Scientist: The target is a DUF465 domain-containing protein from Alphaproteobacteria: MSTDISECITLAKAELQVAKQKIAAELSDYPTPVAGCDAQFNHLLAQRHRVNAALEALAAAPHVPTPRQPE

The starting antibody Fv, numbered sequentially along each chain, is: VH: EVQLEQSGAELMKPGASVKISCKATGYSISDDETEWIKQRPGHSLEWIGEIEYSAGFTYYNEKVKGKVTFTADASSNTAYMQLSSLTSEDSAVYYCARSGTAMDYWGQGTTLTVSS VL: DIELTQSPATLSVTPGDSVSLSCRASQSVDEYLHWYQQKSHESPRLLIKYTDTLESGIPSRFSGSGSGTDFTLSINSVETEDFGVYFCQQSSSLHTTFGGGTKLDIK

This is the structural model for those sequences.
């Protein structure tokens, strides 16, 4: 029930953390950027931004809808 | 709730070394990058570098090459920055910050004064 | 390094005025531009991330706009608590950088 959804979100966070570690490892091993290599390096940085944004979204408290009150 | 608590002010002599701590609560330092920032009086913010603890990744501003070392200890959930061979140019307030998407949480700052 | 040039250096306003602060990058930073407020003797505080996303807990009178190299922080109806220095920061490159700041003085 609700624990199943929570477990899925927990697993998704775990997989995103693995992706973040892989991105960091690739950044650490990347040679000094040169012409033609800048595109791959910038792609890794963009992927890091995307993964971090996803992790932040999954950490945020869910919005609790306010019931609409007709007159 | 997320907090970063830094070690207290330091008064140091030229040539010494100092280690500033940044203890995180409310999240694990293994989950997010920790940034270090310098601010001299009346100056802008100057990025020193970052540590991504889980991959052992550190990256330093070229201006501080050879002066700064980042470490972290997961068991105490604390990041550290060591400054060596201190000069008067190192007198500043130093901040740590969590940087996930942006630097959303900052330590209170550690004032370092290097004087004869 | 990517240079961020903020203007004006100082801006003096009366509470209730609306203002815009400029940040210009030396090369495109895409949307990876963030804004911080720093009050006297305090740590910086994140206001806006990714050009235009308001951080939780920041008043809605703050907004961000721009793209690429030209970015603007807008404050609609400045309040006395808004006094301080505002910094932009780019995270497009691994070597992140900050602008020189704009000091907002309440006249």
């Amino acid at each position: 029930m609700s624990t199943d959804i929570s477990e899925c979100i927990t697993l998704a966070k775990a997989e995103l953390q693995v992706a973040k570690q892989k991105i960091a490892a690739e950044l650490s091993d990347y040679p000094t950027p040169v012409a033609g290599c800048d595109a791959q390096f910038n792609h890794l940085l963009a992927q890091r931004h995307r993964v971090n944004a996803a992790l932040e979204a999954l950490a945020a408290a869910p919005h609790v809808p306010t019931p609409r009150q007709p007159e | 709730e997320v907090q970063l608590e830094q070690s207290g002010a330091e008064l140091m002599k030229p040539g010494a070394s100092v280690k500033i701590s940044c203890k995180a609560t409310g999240y694990s330092i293994s989950d997010d990058e920790t940034e270090w920032i310098k601010q001299r009086p009346g100056h802008s913010l100057e990025w020193i570098g970052e540590i991504e603890y889980s991959a052992g990744f550190t990256y330093y501003n070229e201006k501080v090459k050879g002066k700064v070392t980042f470490t972290a200890d997961a068991s105490s959930n604390t990041a550290y920055m060591q400054l060596s061979s201190l000069t008067s140019e190192d007198s500043a307030v130093y901040y740590c910050a969590r940087s996930g998407t942006a630097m959303d949480y900052w330590g209170q700052g550690t004032t370092l004064t290097v004087s004869s | 390094d990517i240079e961020l040039t903020q203007s004006p250096a100082t801006l003096s306003v009366t509470p209730g005025d609306s203002v815009s602060l400029s940040c210009r990058a030396s090369q495109s930073v895409d949307e990876y531009l963030h804004w911080y407020q720093q009050k006297s003797h305090e740590s910086p505080r994140l206001l806006i991330k990714y050009t235009d996303t308001l951080e939780s807990g920041i008043p809605s009178r703050f907004s961000g706009s721009g793209s690429g190299t030209d970015f603007t922080l807008s404050i609609n109806s400045v309040e006395t608590e808004d006094f301080g220095v505002y910094f932009c920061q780019q995270s497009s490159s691994l070597h992140t950088t900050f602008g020189g700041g704009t000091k907002l003085d309440i006249k």

Colleague: Every structure and outcome here comes from computational prediction, with nothing measured in an assay.

Scientist: Rate light-chain histidine 95 to proline as positive, negative or null for affinity.

Colleague: Strongly positive, by prediction, so it becomes the running best. Neither residue at this CDR-L3 position steadily touches the target, but heavy-chain Tyr59 now meets target Phe41, and light-chain Tyr32 meets target Ala46. Proline restricts the backbone and may help by shaping the loop.

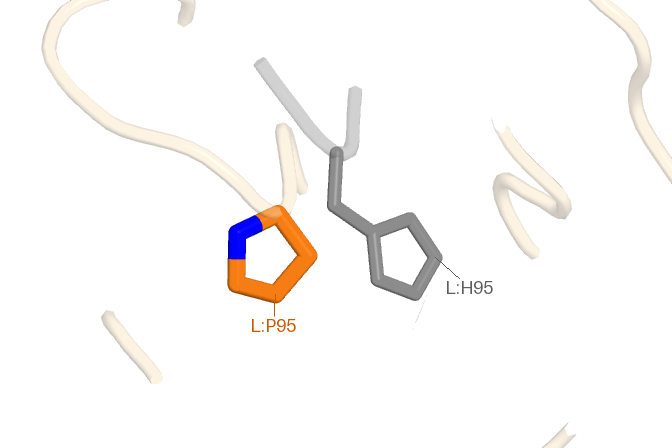
Light-chain histidine 95 to proline, old side chain gray and new orange; target residues, otherwise blue, are too distant to appear. Dashes in these pictures mark polar contacts in a single prediction; the text counts only contacts that most of the models share.

Scientist: Do heavy-chain serine 54 to glycine and light-chain serine 92 to alanine strengthen binding over the running best?

Colleague: Yes, stronger binding is predicted, and both carry forward. Position 54 in CDR-H2 still grazes target Gln21, and position 92 in CDR-L3 target Asn42 and Leu45. In the heavy chain, Glu52 gains salt bridges to target Lys20 and Arg48, and Glu33 a hydrogen bond to target Asn52. These may outweigh heavy-chain Asp32's lost bridge and reduced packing on target Ala24, but neither mutation earns credit alone.

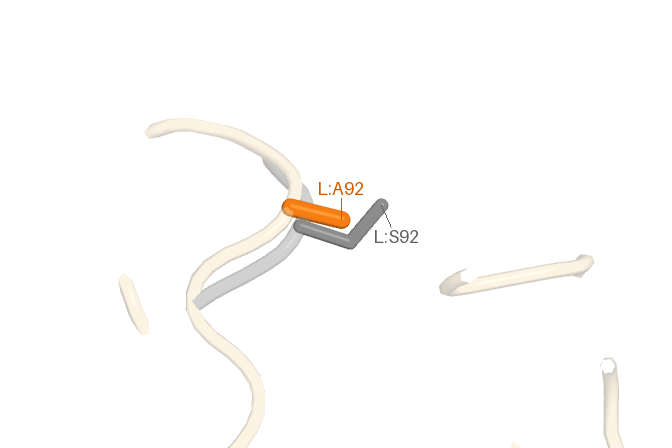
Light-chain serine 92 to alanine, with no target residue near enough to draw.

Scientist: Does the antibody bind better with light-chain aspartate 52 to serine?

Colleague: No, about the same in the model, so aspartate stays. This CDR-L2 position has no stable target contact either way.

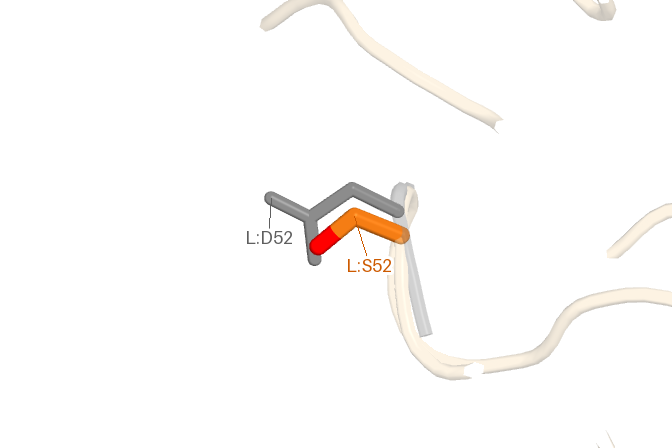
Light-chain aspartate 52 to serine, with no target residue in drawing range.

Scientist: How do light-chain alanine 92 to glutamate and leucine 94 to valine affect recognition?

Colleague: Predicted recognition suffers badly, and both are dropped. In CDR-L3, Leu94 normally rests against target Phe41 and Leu45. Shortening it and adding charge nearby could spoil that hydrophobic patch, though this candidate cannot be placed reliably.

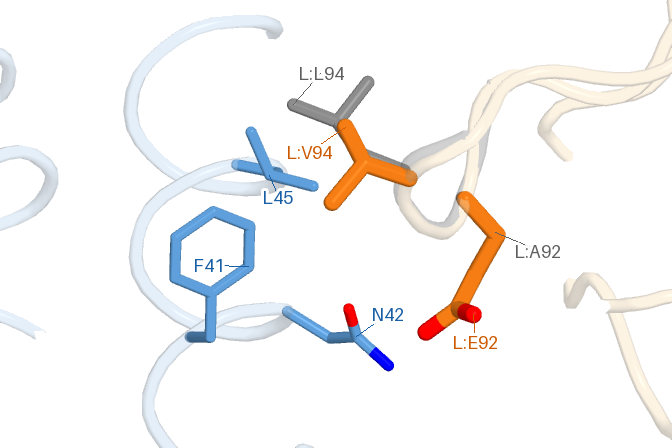
Light-chain leucine 94 to valine and alanine 92 to glutamate, overlaid on the earlier pose beside target Phe41, Asn42 and Leu45.

Scientist: Rate heavy-chain glutamate 50 to aspartate, glycine 100 to leucine and threonine 101 to asparagine.

Colleague: Strongly negative for predicted affinity; none is kept. Glu50 in CDR-H2 had paired with target Arg48, while Gly100 and Thr101 in CDR-H3 hydrogen-bonded to target Asn52 and Glu56, respectively. The new pose is too uncertain to show what fails.

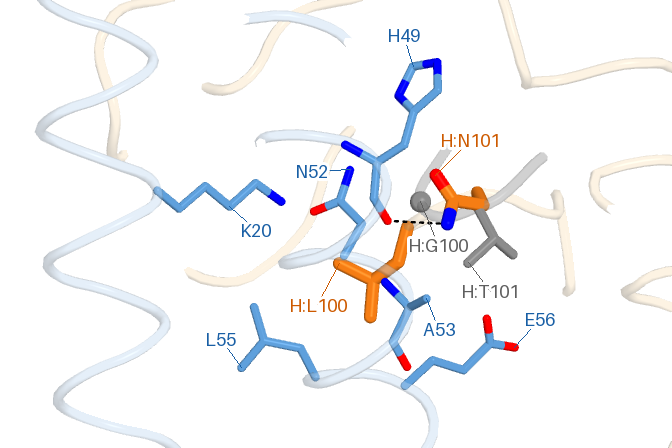
Heavy-chain threonine 101 to asparagine and glycine 100 to leucine, near target Asn52, Ala53 and Glu56.

Scientist: Do heavy-chain phenylalanine 57 to valine and threonine 101 to asparagine, plus light-chain tyrosine 50 to arginine, bring stronger binding?

Colleague: No, modelled binding weakens, so the running best stands. Val57 in CDR-H2 loses phenylalanine's contact with target Leu27, and heavy-chain Asn101 hydrogen-bonds to target His49 instead of Glu56. Arg50 in CDR-L2 leaves His49 for a salt bridge with Glu56, apparently too little compensation.

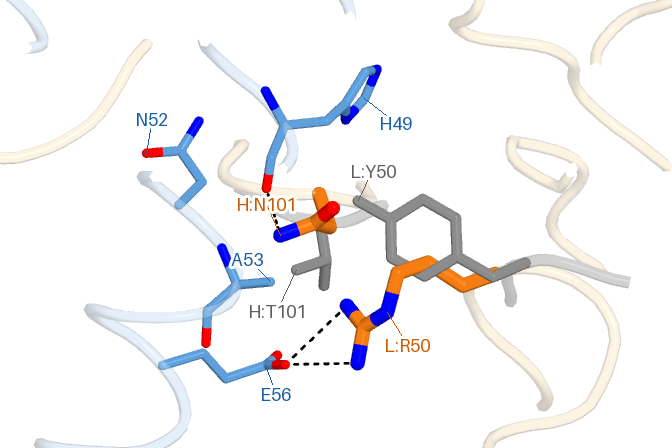
Heavy-chain threonine 101 to asparagine and light-chain tyrosine 50 to arginine, near target His49 and Glu56.

Scientist: Is binding better with heavy-chain aspartate 31 to arginine, plus light-chain serine 93 to proline and leucine 94 to isoleucine?

Colleague: No, it is predicted to be far worse, and all are discarded. Asp31 in CDR-H1 had contacted target Gln17 and Lys20, and the CDR-L3 pair lay by target Phe41, Asn42 and Leu45. Without a dependable new pose, the cause remains unclear.

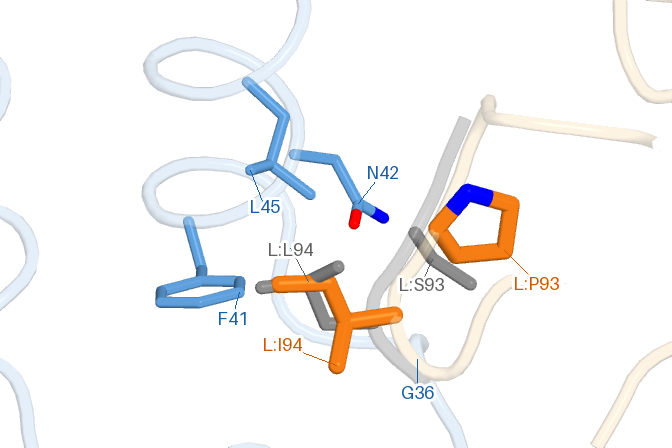
Light-chain leucine 94 to isoleucine and serine 93 to proline, near target Phe41, Asn42 and Leu45.

Scientist: What does heavy-chain aspartate 31 to glutamate do to recognition?

Colleague: Computed recognition is essentially unchanged, so aspartate remains. Packing against target Gln17 goes, but the backbone hydrogen bond with target Lys20 survives, suggesting side-chain length matters little here.

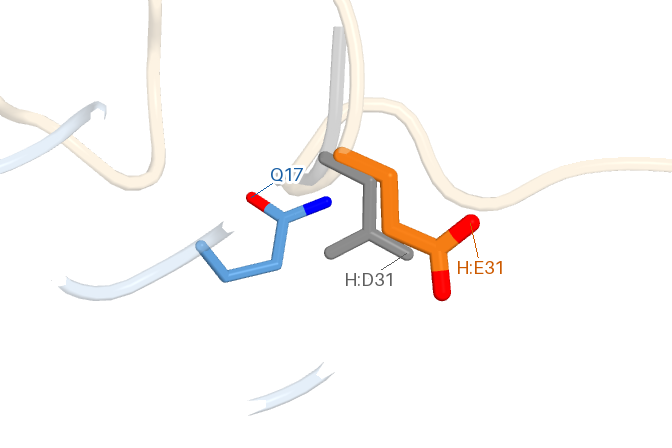
Heavy-chain aspartate 31 to glutamate, beside target Gln17.

Scientist: Rate heavy-chain aspartate 32 to tyrosine and glutamate 52 to phenylalanine, with light-chain serine 91 to leucine.

Colleague: Negative, by prediction; the candidate is set aside. Position 32 in CDR-H1 only brushes target Lys20 either way. Phe52 in CDR-H2 lies against that lysine but forfeits the salt bridges to it and target Arg48. Leu91 in CDR-L3 trades a side-chain hydrogen bond with target His49 for packing. Those polar losses probably matter.

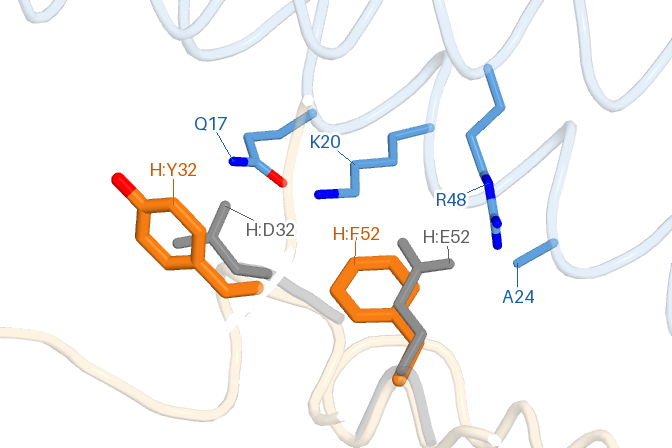
Heavy-chain glutamate 52 to phenylalanine and aspartate 32 to tyrosine, near target Lys20 and Arg48.

Scientist: Do heavy-chain aspartate 32 to tyrosine and glutamate 52 to aspartate, with light-chain threonine 96 to tyrosine, strengthen binding?

Colleague: Yes, predicted binding strengthens, making this the running best. Heavy-chain Tyr32 makes no lasting contact, while heavy-chain Asp52 keeps the bridge to target Lys20 but releases Arg48. In CDR-L3, Tyr96 hydrogen-bonds to that arginine, which threonine did not engage, and Ser93 gains a bond to target Asn42. The tyrosine's reach may help, though its contribution is not isolated.

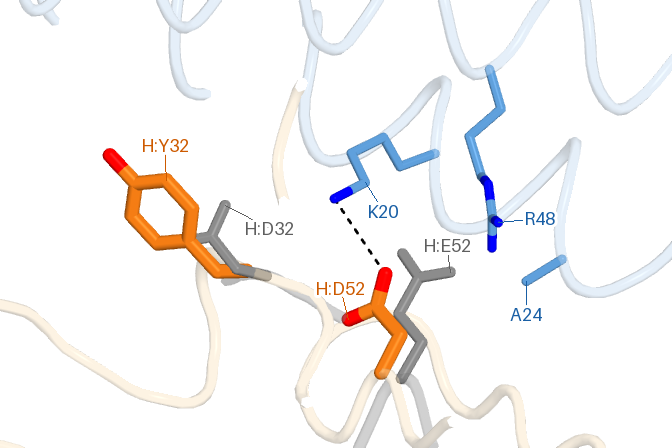
Heavy-chain glutamate 52 to aspartate and aspartate 32 to tyrosine, near target Lys20, Ala24 and Arg48.

Scientist: Does it bind better with heavy-chain phenylalanine 57 to serine, glycine 100 to phenylalanine and threonine 101 to serine?

Colleague: No, much worse in the model, so none carries forward. Heavy-chain Phe100 adds packing around target Leu55, but Ser57 loses target Leu27, and Ser101 merely skims the helix that threonine held. The small serines seem to give up too much contact.

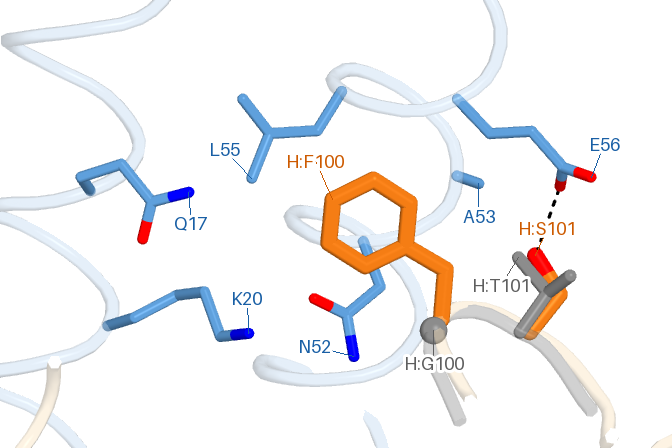
Heavy-chain threonine 101 to serine and glycine 100 to phenylalanine, near target Asn52, Leu55 and Glu56.

Scientist: Help me understand how heavy-chain glycine 100 to aspartate affects recognition.

Colleague: Recognition is expected to suffer, so glycine stays. The backbone bond to target Asn52 persists, but the new carboxylate sits near target Glu56, probably repelling it. Heavy-chain Glu33 also loses its bridge to target Arg48.

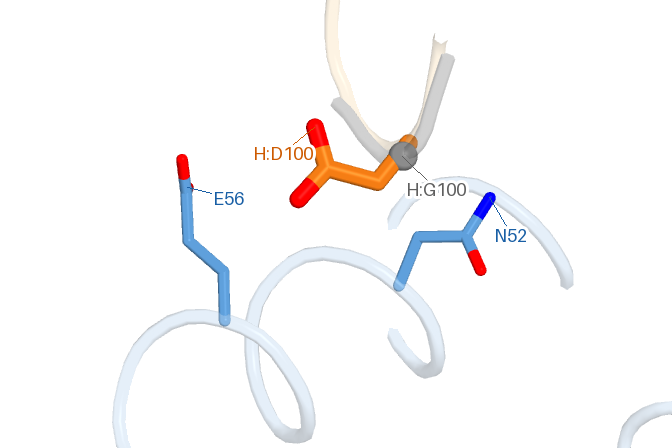
Heavy-chain glycine 100 to aspartate, beside target Asn52 and Glu56.

Scientist: How would you rate heavy-chain glutamate 33 to aspartate?

Colleague: Negative for computed affinity, and not retained. Glu33 in CDR-H1 bridges target Lys20 and Arg48 and hydrogen-bonds to target Asn52. Aspartate keeps only the Arg48 bridge, suggesting that reach matters as well as charge.

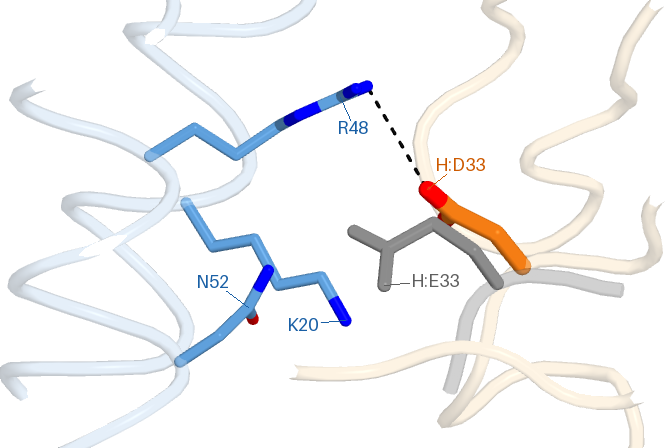
Heavy-chain glutamate 33 to aspartate, among target Lys20, Arg48 and Asn52.

Scientist: Does heavy-chain aspartate 31 to serine bring stronger binding?

Colleague: No, predicted binding roughly matches the running best, which stands. Glancing contacts with target Gln17 and Lys20 give way to a backbone hydrogen bond with Gln17. The acid seems dispensable.

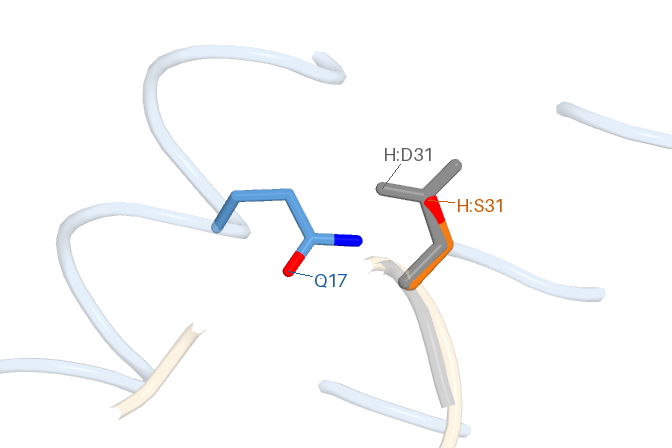
Heavy-chain aspartate 31 to serine, beside target Gln17.

Scientist: Is binding better with light-chain lysine 49 to arginine?

Colleague: No, about the same by prediction, so lysine remains. Either base at this framework position pairs with target Glu56, and an added backbone bond between that glutamate and heavy-chain Thr101 brings no evident benefit.

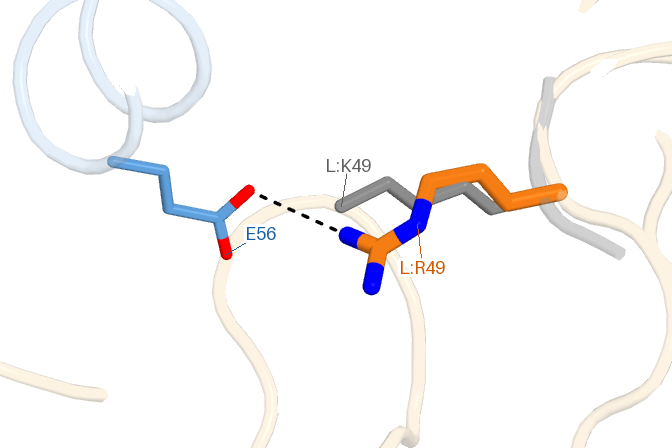
Light-chain lysine 49 to arginine, beside target Glu56.

Scientist: How does recognition respond to light-chain serine 91 to arginine?

Colleague: Modelled recognition suffers, and serine is kept. The backbone bond to target His49 holds, but that histidine loses its hydrogen bonds with the serine hydroxyl and light-chain Tyr50. Arginine may be too bulky here.

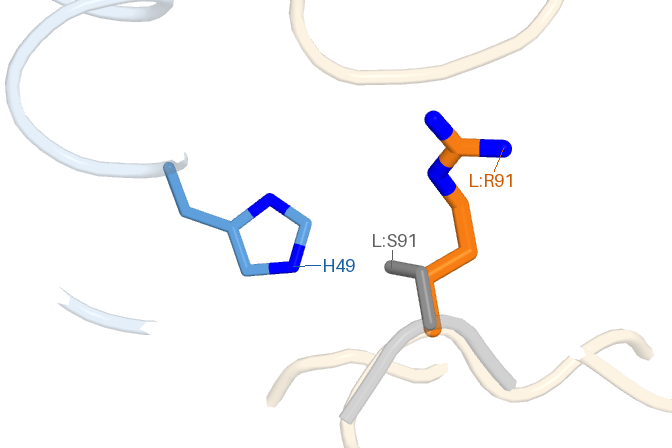
Light-chain serine 91 to arginine, beside target His49.

Scientist: Rate heavy-chain aspartate 31 to glutamate and aspartate 52 to tryptophan, with light-chain serine 91 to methionine.

Colleague: Negative, the prediction says, so the running best holds. Heavy-chain Glu31 gains a backbone bond to target Lys20, but heavy-chain Trp52 replaces a salt bridge to that lysine with packing. Light-chain Met91 likewise swaps serine's side-chain bond to target His49 for packing. Bulk again seems a poor substitute for polar pairing.

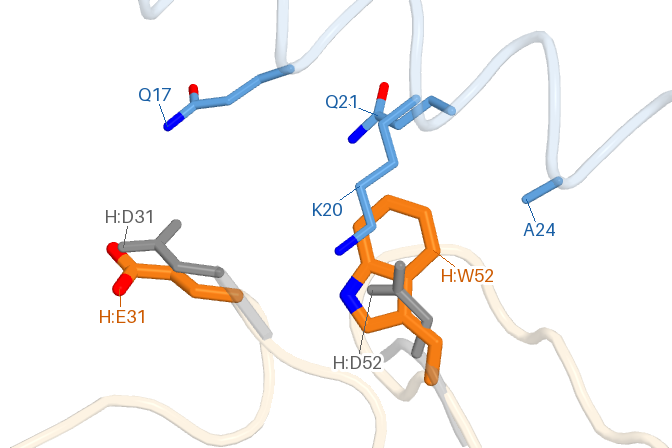
Heavy-chain aspartate 52 to tryptophan and aspartate 31 to glutamate, near target Gln17, Lys20, Gln21 and Ala24.

Scientist: Do light-chain tyrosine 32 to glycine and serine 93 to isoleucine strengthen binding?

Colleague: No, predicted binding weakens, and neither is adopted. Glycine removes the CDR-L1 ring that covered target Ala46 and His49, while isoleucine in CDR-L3 loses serine's hydrogen bond to target Asn42. Either loss could contribute.

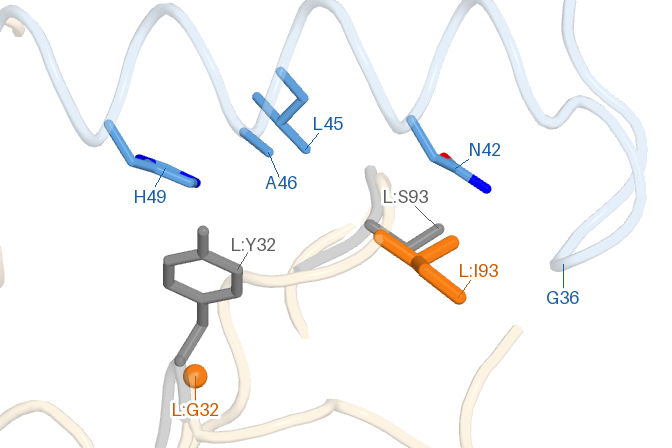
Light-chain serine 93 to isoleucine and tyrosine 32 to glycine, near target Asn42, Ala46 and His49.

Scientist: Which design is best overall?

Colleague: The one carrying heavy-chain Tyr32, Asp52 and Gly54 with light-chain Ala92, Pro95 and Tyr96. It is predicted to bind far better than the start, with moderate confidence in its interface: VH: EVQLEQSGAELMKPGASVKISCKATGYSISDYETEWIKQRPGHSLEWIGEIDYGAGFTYYNEKVKGKVTFTADASSNTAYMQLSSLTSEDSAVYYCARSGTAMDYWGQGTTLTVSS VL: DIELTQSPATLSVTPGDSVSLSCRASQSVDEYLHWYQQKSHESPRLLIKYTDTLESGIPSRFSGSGSGTDFTLSINSVETEDFGVYFCQQSASLPYTFGGGTKLDIK

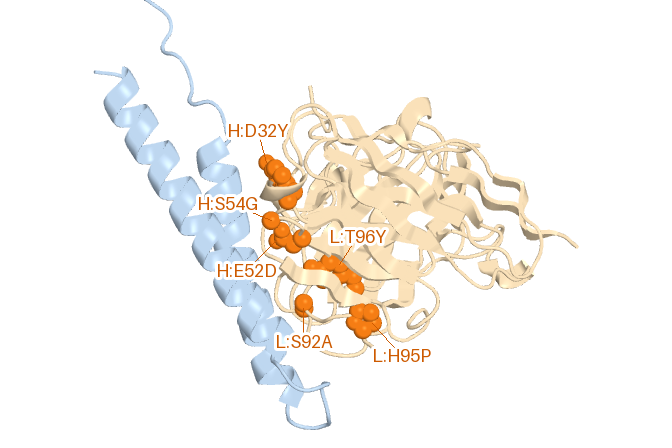
The final complex, target pale blue and binder pale orange, with side chains differing from the start as orange spheres.

Scientist: What does this target want from a binder?

Colleague: The predictions favor heavy-chain acids facing target Lys20 and Arg48: a full-length Glu33, with Glu50 and an acid at 52, joined by light-chain Tyr96. Around target His49, they favor light-chain aromatics Tyr32 and Tyr50 and a small, polar Ser91. Target Asn52 and Glu56 suit heavy-chain Gly100 and Thr101, with a base at light-chain 49. Hydrophobic contact comes from heavy-chain Phe57 on target Ala24 and Leu27, and from heavy-chain Tyr59 and light-chain Leu94 around target Phe41, with light-chain Pro95 probably shaping its loop.

They argue against adding acid near target Glu56, trading polar partners for bulk, or shrinking the packing residues, although that last lesson rests on combined mutations.